# Changing a nanobody against ferrous iron transport protein A

The target is ferrous iron transport protein A from Eubacteriales.

Target sequence: MNFCSLDTVKIGKTSKIIDINCNQLIKRRLFDLGIIENSNITPVFRSPFKDPTAYLIRGTIIALRSEDTQKIIVTI

Starting nanobody, numbered sequentially along the chain: QVQLQESGGGLVQAGGSLRLSCAVSGIPVRLMSTYWYRQAPGKQRELVAIIKRTGTTLYADSAKGRFTISRDNTKNTVYLQMDNLKPEDTAVYYCNAISSDDEYWGQGTQVTVSS

Structure prediction before any mutation:
Amino acid sequence: MNFCSLDTVKIGKTSKIIDINCNQLIKRRLFDLGIIENSNITPVFRSPFKDPTAYLIRGTIIALRSEDTQKIIVTI
Amino acid sequence: QVQLQESGGGLVQAGGSLRLSCAVSGIPVRLMSTYWYRQAPGKQRELVAIIKRTGTTLYADSAKGRFTISRDNTKNTVYLQMDNLKPEDTAVYYCNAISSDDEYWGQGTQVTVSS
């Protein structure tokens, strides 16, 4: 079991959320979407401009920017 | 301004122990999640221990059972107790702390474990 920030997870690799350190606005938005500790999350597509990245979580696709995903710690 | 400074590294024989400190100034450690990373020459940096703002601790498999992360809010310091050290633990150890607004890194402390 290894840990890293979510922004470093390779496309197609599923990880589990361990710690979310985003600001309160982003953290609330993630919570409302059901994105919490122990949720599985998979990067599925990276923008041609390399940011944002589309993530699959709970059967839904959401886009997150690296400034936020750098503050999300996952286990892979 | 926030500063993190690691100390406590050094040379130790296999089976020995070291206690690393991450002294934090400028913000209370209880408001941050704090992480210990290590990086051996030629290897990718790896996260070995986590203490969340809530006080919950988590460990990488390589550290589990041998390393203990702890926090002293009075001294504003996070510790990594490393026991039963192995040559494979040789690396530069970095503390990293993340608040809701910012991320901070120390400059690292060298740990060398001889066989």
């Amino acid at each position: 079991m290894n840990f890293c920030s979510l922004d470093t997870v390779k496309i197609g690799k599923t990880s589990k959320i361990i710690d979310i350190n985003c600001n309160q606005l982003i953290k609330r938005r993630l919570f409302d979407l059901g994105i919490i500790e122990n949720s599985n999350i998979t990067p599925v597509f990276r923008s041609p401009f390399k940011d944002p990245t589309a993530y699959l979580i709970r059967g839904t696709i959401i886009a997150l920017r690296s400034e936020d995903t750098q503050k999300i710690i996952v286990t892979i | 301004q926030v500063q993190l400074q690691e100390s406590g590294g050094g040379l130790v024989q296999a089976g020995g122990s070291l206690r690393l400190s991450c002294a934090v100034s400028g913000i209370p450690v209880r408001l941050m999640s704090t992480y210990w990373y290590r990086q051996a020459p030629g290897k990718q940096r790896e996260l070995v221990a986590i203490i969340k703002r809530t006080g919950t601790t988590l460990y990488a498999d390589s550290a589990k059972g041998r390393f203990t992360i702890s926090r002293d809010n009075t001294k504003n310091t996070v510790y990594l107790q490393m026991d039963n050290l192995k040559p494979e633990d040789t690396a530069v150890y970095y503390c990293n702390a993340i608040s809701s607004d910012d991320e901070y890194w120390g400059q690292g402390t060298q740990v060398t474990v001889s066989s």

All structures and binding effects here are model predictions, so experiments might show something different.

## Round 1: p.Ser33Arg and p.Ile98Leu

Computed against the starting design, p.Ser33Arg with p.Ile98Leu is negative for binding. Originally, the binder's CDR1 residue Ser33 hydrogen-bonds to target Asp19 and Asn21, while Ile98 in CDR3 rests against target Asn21 and Lys71. The variant cannot be placed reliably. Arginine may be too large for serine's site, but neither change is tested alone. The starting design stays.

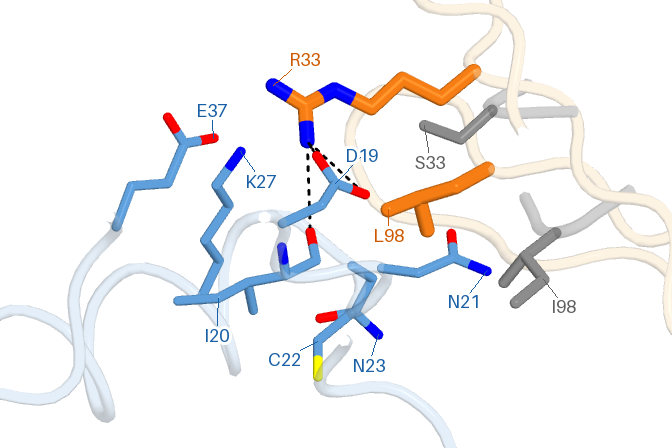
p.Ser33Arg and p.Ile98Leu near target Asp19 and Asn21, with old side chains gray, new ones orange and target residues blue. Only one of the repeated predictions is pictured each time, with dashes for its possible hydrogen bonds; the text counts only contacts that most of the models share.

## Round 2: p.Asp101Gln

With p.Asp101Gln in place, predicted binding stays about level. The binder's Asp101, in CDR3, hydrogen-bonds through its backbone to target Lys71, which glutamine only grazes. Elsewhere, framework Asp61 gains a backbone-to-backbone hydrogen bond with target Met1, possibly offsetting the loss. The change is not kept.

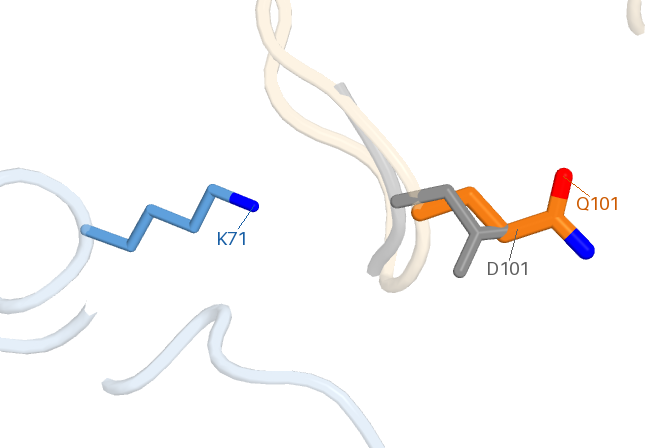
p.Asp101Gln beside target Lys71.

## Round 3: p.Asp101Gly

The predicted effect of p.Asp101Gly on affinity is strongly beneficial. Glycine keeps the backbone hydrogen bond to target Lys71 and adds one to the backbone of target Asn21. Lacking a side chain, it probably lets CDR3 bend into a closer fit. In the binder's framework, Leu47 now meets target Ile73, and Asp61 pairs its backbone with that of target Met1. This becomes the best design so far.

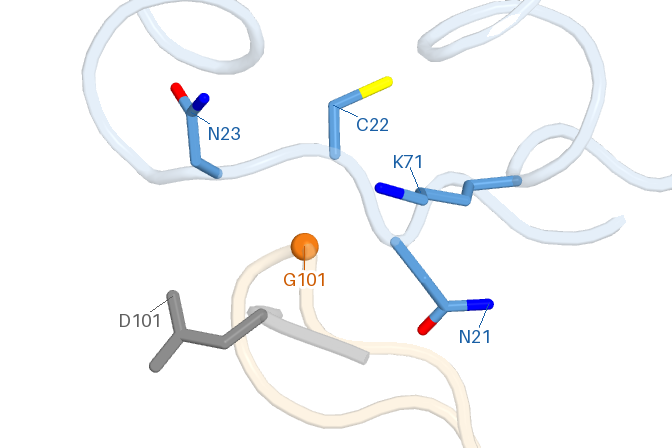
p.Asp101Gly with target Asn21, Cys22, Asn23 and Lys71.

## Round 4: p.Ile98Arg and p.Ser100Asp

Computationally, the binder carrying p.Ile98Arg and p.Ser100Asp binds more favorably than the best design so far. In CDR3, Arg98 retains isoleucine's packing against target Asn21, though not against Lys71. Ser100 only skims target Asn21 through Gln24, whereas Asp100 packs against and hydrogen-bonds to Gln24 and forms a salt bridge with target Lys27.

These polar gains may outweigh the loss of binder Ser33's bond to Asn21 and binder Leu47's contact with Ile73, although the credit cannot be divided between the changes. Both are carried forward.

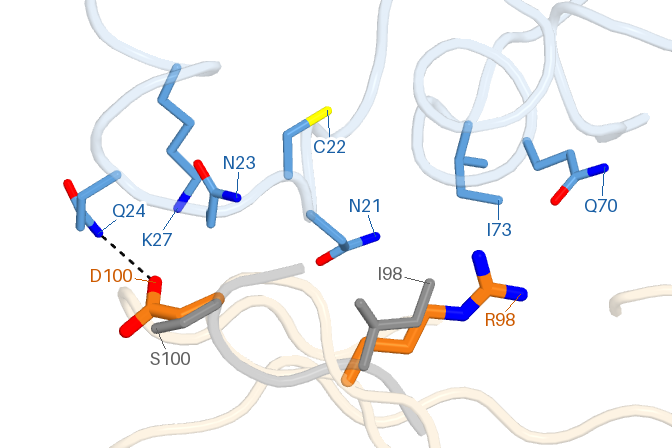
p.Ser100Asp and p.Ile98Arg among target Asn21, Gln24, Lys27 and Gln70.

## Round 5: p.Gly101Pro

Computed against the best design so far, p.Gly101Pro is strongly negative for binding. The binder's Gly101 uses its backbone to bond with target Asn21 and Lys71, and the proline variant has no dependable pose. Proline's ring restricts the backbone and removes its amide hydrogen, which probably prevents that arrangement. Glycine stays.

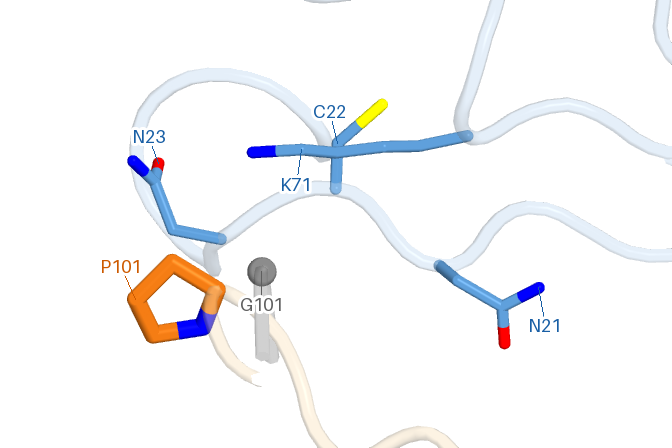
p.Gly101Pro laid onto the earlier design's pose, near target Asn21 and Lys71.

## Round 6: p.Met32Ala, p.Arg53Ile, p.Tyr59Gln and p.Ser99Gln

With p.Met32Ala, p.Arg53Ile, p.Tyr59Gln and p.Ser99Gln in place, predicted binding rises. Binder positions 32 in CDR1 and 99 in CDR3 make no lasting contact before or after, and position 59 in CDR2 still just brushes target Met1 and Phe3. Arg53, also in CDR2, lies near target Lys27, so an uncharged isoleucine may relieve repulsion without making a stable contact itself.

Meanwhile, binder Asp100 gains packing against target Asn23 and shifts its hydrogen bond to the backbone of target Gln24. No single change can be credited, and all four are kept.

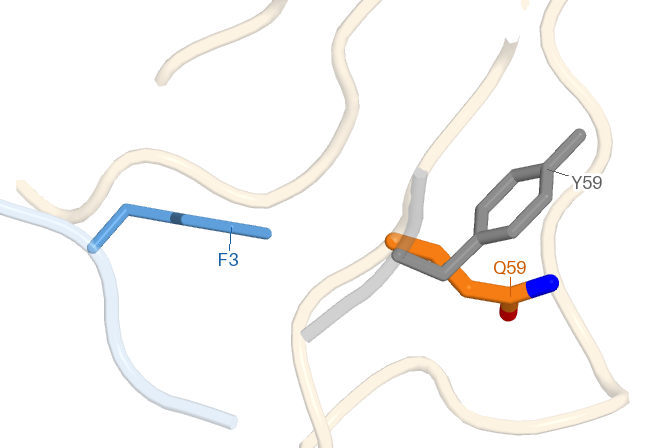
p.Tyr59Gln beside target Phe3.

## Round 7: p.Tyr35Ile

The expected effect of p.Tyr35Ile on affinity is detrimental. The binder's Tyr35, in CDR1, hydrogen-bonds to target Asp19 and Asn21 and packs against Ile73. Isoleucine has no hydroxyl for those bonds and hardly reaches Ile73. Nearby packing rearranges, with binder Ile50 moving from target Phe3 to Asp19 and binder Leu47 meeting Ile73, but this apparently does not compensate. Tyrosine is retained.

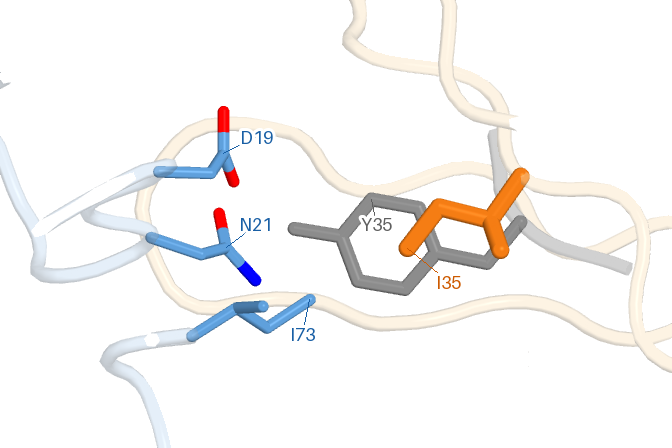
p.Tyr35Ile with target Asp19, Asn21 and Ile73.

## Round 8: p.Tyr35Leu

Computationally, the binder carrying p.Tyr35Leu binds less favorably than the best design so far. Like isoleucine, leucine loses the hydrogen bonds to target Asp19 and Asn21, makes only faint contact with Ile73 and brings the same rearrangement. The agreement suggests that a hydrophobic side chain is insufficient here without tyrosine's reach and polar tip. The change is dropped.

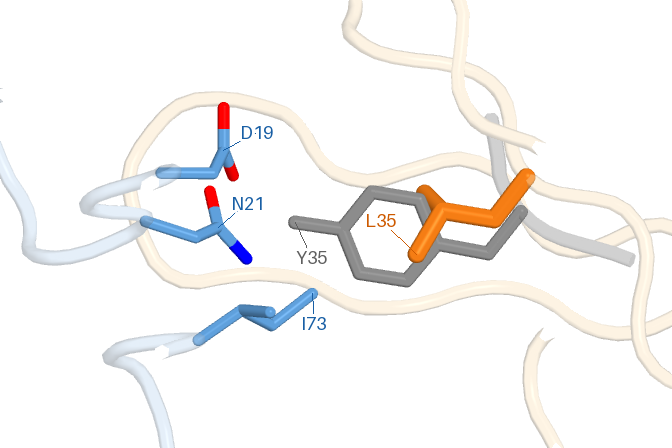
p.Tyr35Leu with target Asp19, Asn21 and Ile73.

## Round 9: p.Tyr35Asp, p.Lys52Val, p.Leu58Pro and p.Arg98Lys

Computed against the best design so far, the combination of p.Tyr35Asp, p.Lys52Val, p.Leu58Pro and p.Arg98Lys is strongly negative for binding. No trustworthy pose emerges, so any explanation rests on the old contacts. Aspartate at binder position 35 could repel target Asp19, and valine cannot reproduce the salt bridge from CDR2's Lys52 to target Glu37. Proline may distort CDR2 where Leu58 meets target Met1, while lysine at 98 at least preserves the charge. None is kept.

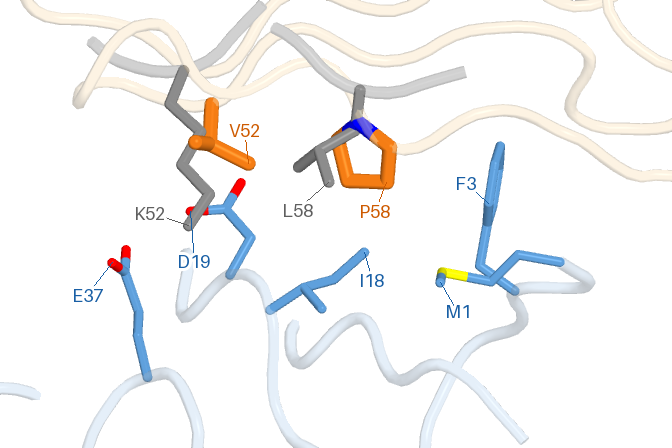
p.Lys52Val and p.Leu58Pro with target Met1, Phe3, Ile18, Asp19 and Glu37.

## Round 10: p.Asp100Asn

With p.Asp100Asn in place, modelled binding stays about level. Asparagine, similar in shape to aspartate, preserves both the packing against target Asn23 and the hydrogen bond to the backbone of Gln24. Binder Leu58 also picks up contact with target Ile18. At this stage, hydrogen bonding appears to matter more than charge at position 100. The best design so far keeps Asp100.

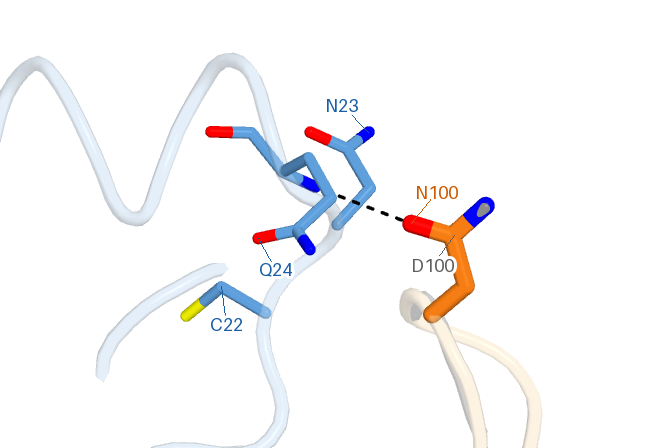
p.Asp100Asn beside target Cys22, Asn23 and Gln24.

## Round 11: p.Ser33Gln, p.Tyr35Ile, p.Leu58Phe and p.Arg98Phe

The predicted effect on affinity of p.Ser33Gln, p.Tyr35Ile, p.Leu58Phe and p.Arg98Phe together is strongly detrimental. The original binder residues contact target Asp19, Asn21, Ile73 and Met1, but the variant finds no convincing placement. Isoleucine at 35 is already unfavorable alone, and bulkier groups at the other positions may add crowding. The set is discarded.

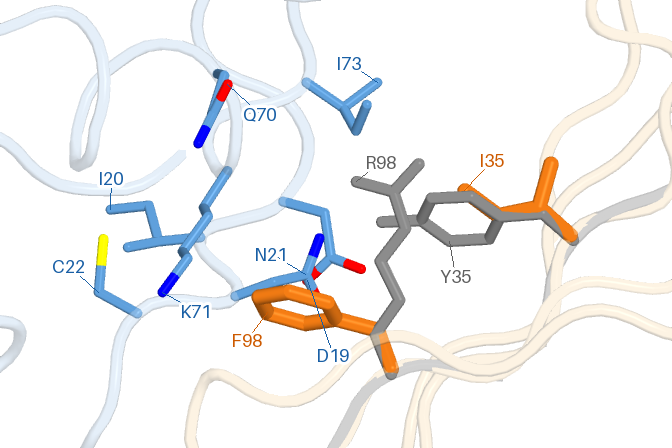
p.Arg98Phe and p.Tyr35Ile laid onto the earlier design's pose, near target Asp19, Asn21, Lys71 and Ile73.

## Round 12: p.Ser33Tyr

Computationally, the binder carrying p.Ser33Tyr binds far less favorably than the best design so far. Serine's short side chain hydrogen-bonds to target Asp19, and with tyrosine the pose becomes uncertain. Both carry a hydroxyl, so size is the likelier problem. That fits the arginine and glutamine variants, although those include other changes. Ser33 stays.

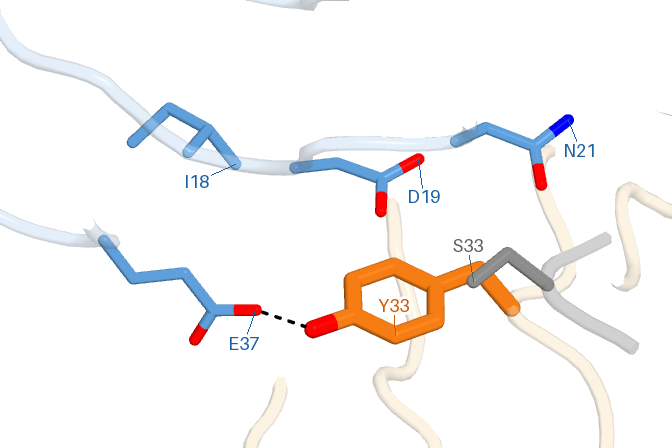
p.Ser33Tyr among target Ile18, Asp19, Asn21 and Glu37.

## Round 13: p.Asp100Pro

Computed against the best design so far, p.Asp100Pro is negative for binding. Proline lies against target Asn23 and Gln24 but loses the hydrogen bond to the Gln24 backbone that aspartate and asparagine both make. Binder Gly101 gains a backbone bond with target Cys22, yet the missing bond or a stiffer loop seems to cost more. Aspartate is retained.

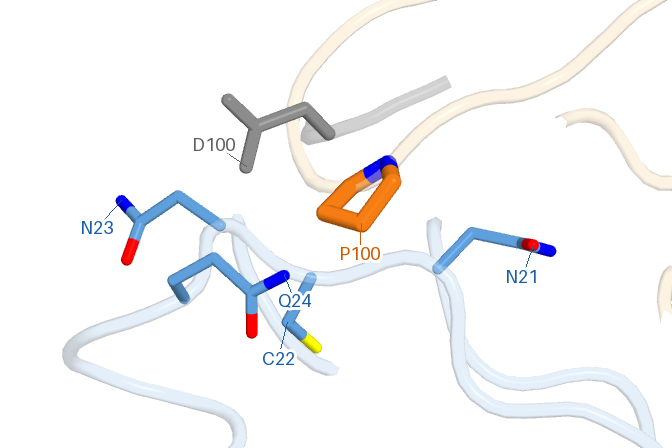
p.Asp100Pro beside target Asn21, Cys22, Asn23 and Gln24.

## Round 14: p.Lys52Tyr

With p.Lys52Tyr in place, predicted binding falls sharply. The binder's Lys52 lies along target Ile18 and Asp19, hydrogen-bonds to the Ile18 backbone and forms a salt bridge with Glu37. The tyrosine variant has no reliable pose. A rigid, neutral ring probably cannot replace a flexible, positively charged chain on this acidic patch, and lysine stays.

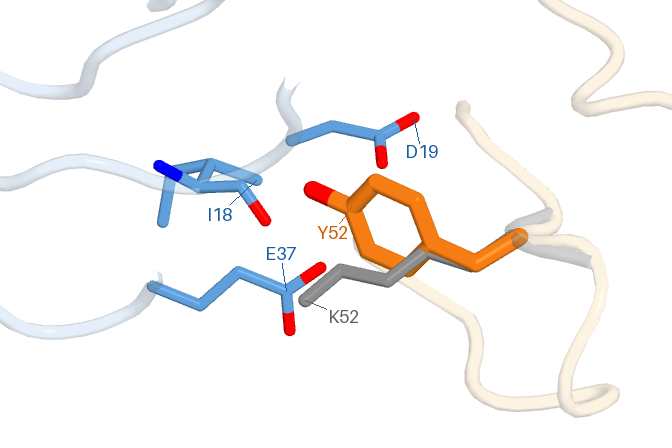
p.Lys52Tyr laid onto the earlier design's pose, with target Ile18, Asp19 and Glu37.

## Round 15: p.Gly101Gln

The expected effect of p.Gly101Gln on affinity is strongly detrimental. Glutamine keeps the backbone bond to target Lys71 and packs against Asn23 and Lys71, but the backbone pairing with target Asn21 disappears. Neighboring binder Asp100 also shifts from Asn23 and the Gln24 backbone toward the Gln24 side chain. In line with rounds 2 and 3, a side chain at 101 appears to hinder the loop's fit. Glycine is kept.

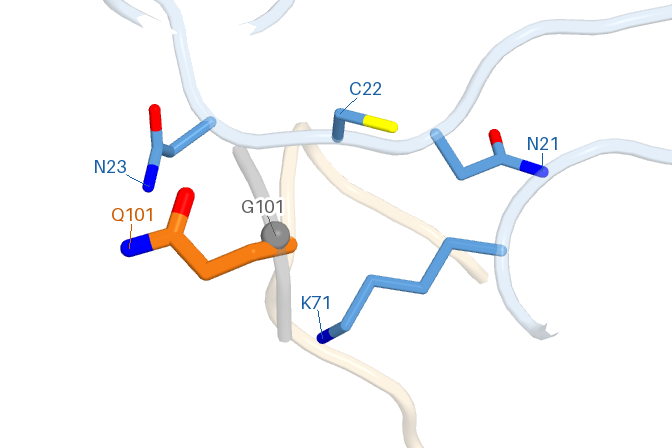
p.Gly101Gln with target Asn21, Cys22, Asn23 and Lys71.

## Round 16: p.Ser33Arg, p.Tyr35Leu, p.Lys52Leu and p.Leu58Ala

Computationally, the binder carrying p.Ser33Arg, p.Tyr35Leu, p.Lys52Leu and p.Leu58Ala binds far less favorably than the best design so far. The changes replace the polar partners of target Asp19, Asn21 and Glu37 and shorten the side chain against target Met1. No clear binding mode remains, plausibly because several anchors go at once. None is carried forward.

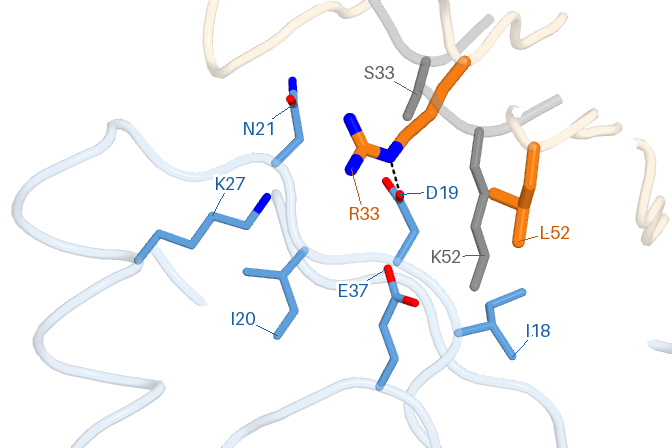
p.Ser33Arg and p.Lys52Leu near target Ile18, Asp19, Asn21 and Glu37.

## The final design

The best design overall comes from round 6 and is predicted to bind far better than the start, with a confidently modelled interface. It carries p.Met32Ala, p.Arg53Ile, p.Tyr59Gln, p.Ile98Arg, p.Ser99Gln, p.Ser100Asp and p.Asp101Gly.

Final sequence: QVQLQESGGGLVQAGGSLRLSCAVSGIPVRLASTYWYRQAPGKQRELVAIIKITGTTLQADSAKGRFTISRDNTKNTVYLQMDNLKPEDTAVYYCNARQDGDEYWGQGTQVTVSS

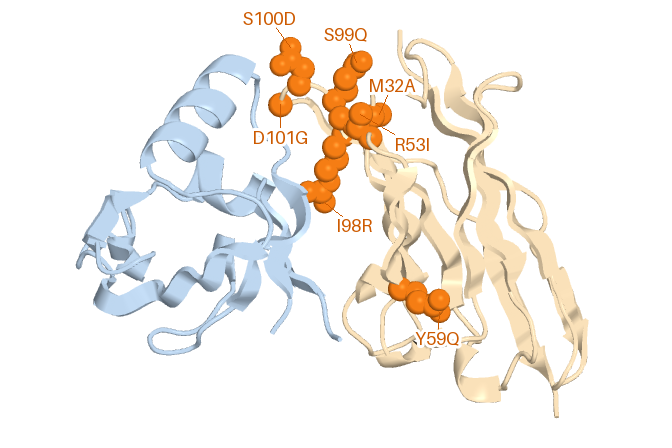
The whole final complex, with the target pale blue, the binder pale orange and side chains that differ from the start as orange spheres.

## What this target wants from a binder

Around target Ile18, Asp19, Asn21 and Glu37, the predictions favor a small hydrogen-bonding serine at binder position 33, tyrosine's ring and hydroxyl at 35, and a long, positive lysine at 52. In CDR3, they favor glycine at 101, whose backbone engages target Asn21 and Lys71, and aspartate or asparagine at 100 to bond with the backbone of target Gln24.

Binder Leu47, Ile50, Leu58, Ala60 and Asp61 complete the modelled interface around target Met1 and Phe3, though none is changed alone. Arg98 against target Asn21 and an uncharged residue at 53 belong to favorable combinations, so their individual worth is less certain.

The predictions argue against bulk at binder position 33, aliphatic replacements at 35, giving up the lysine at 52, proline at 100, and aspartate, glutamine or proline at 101.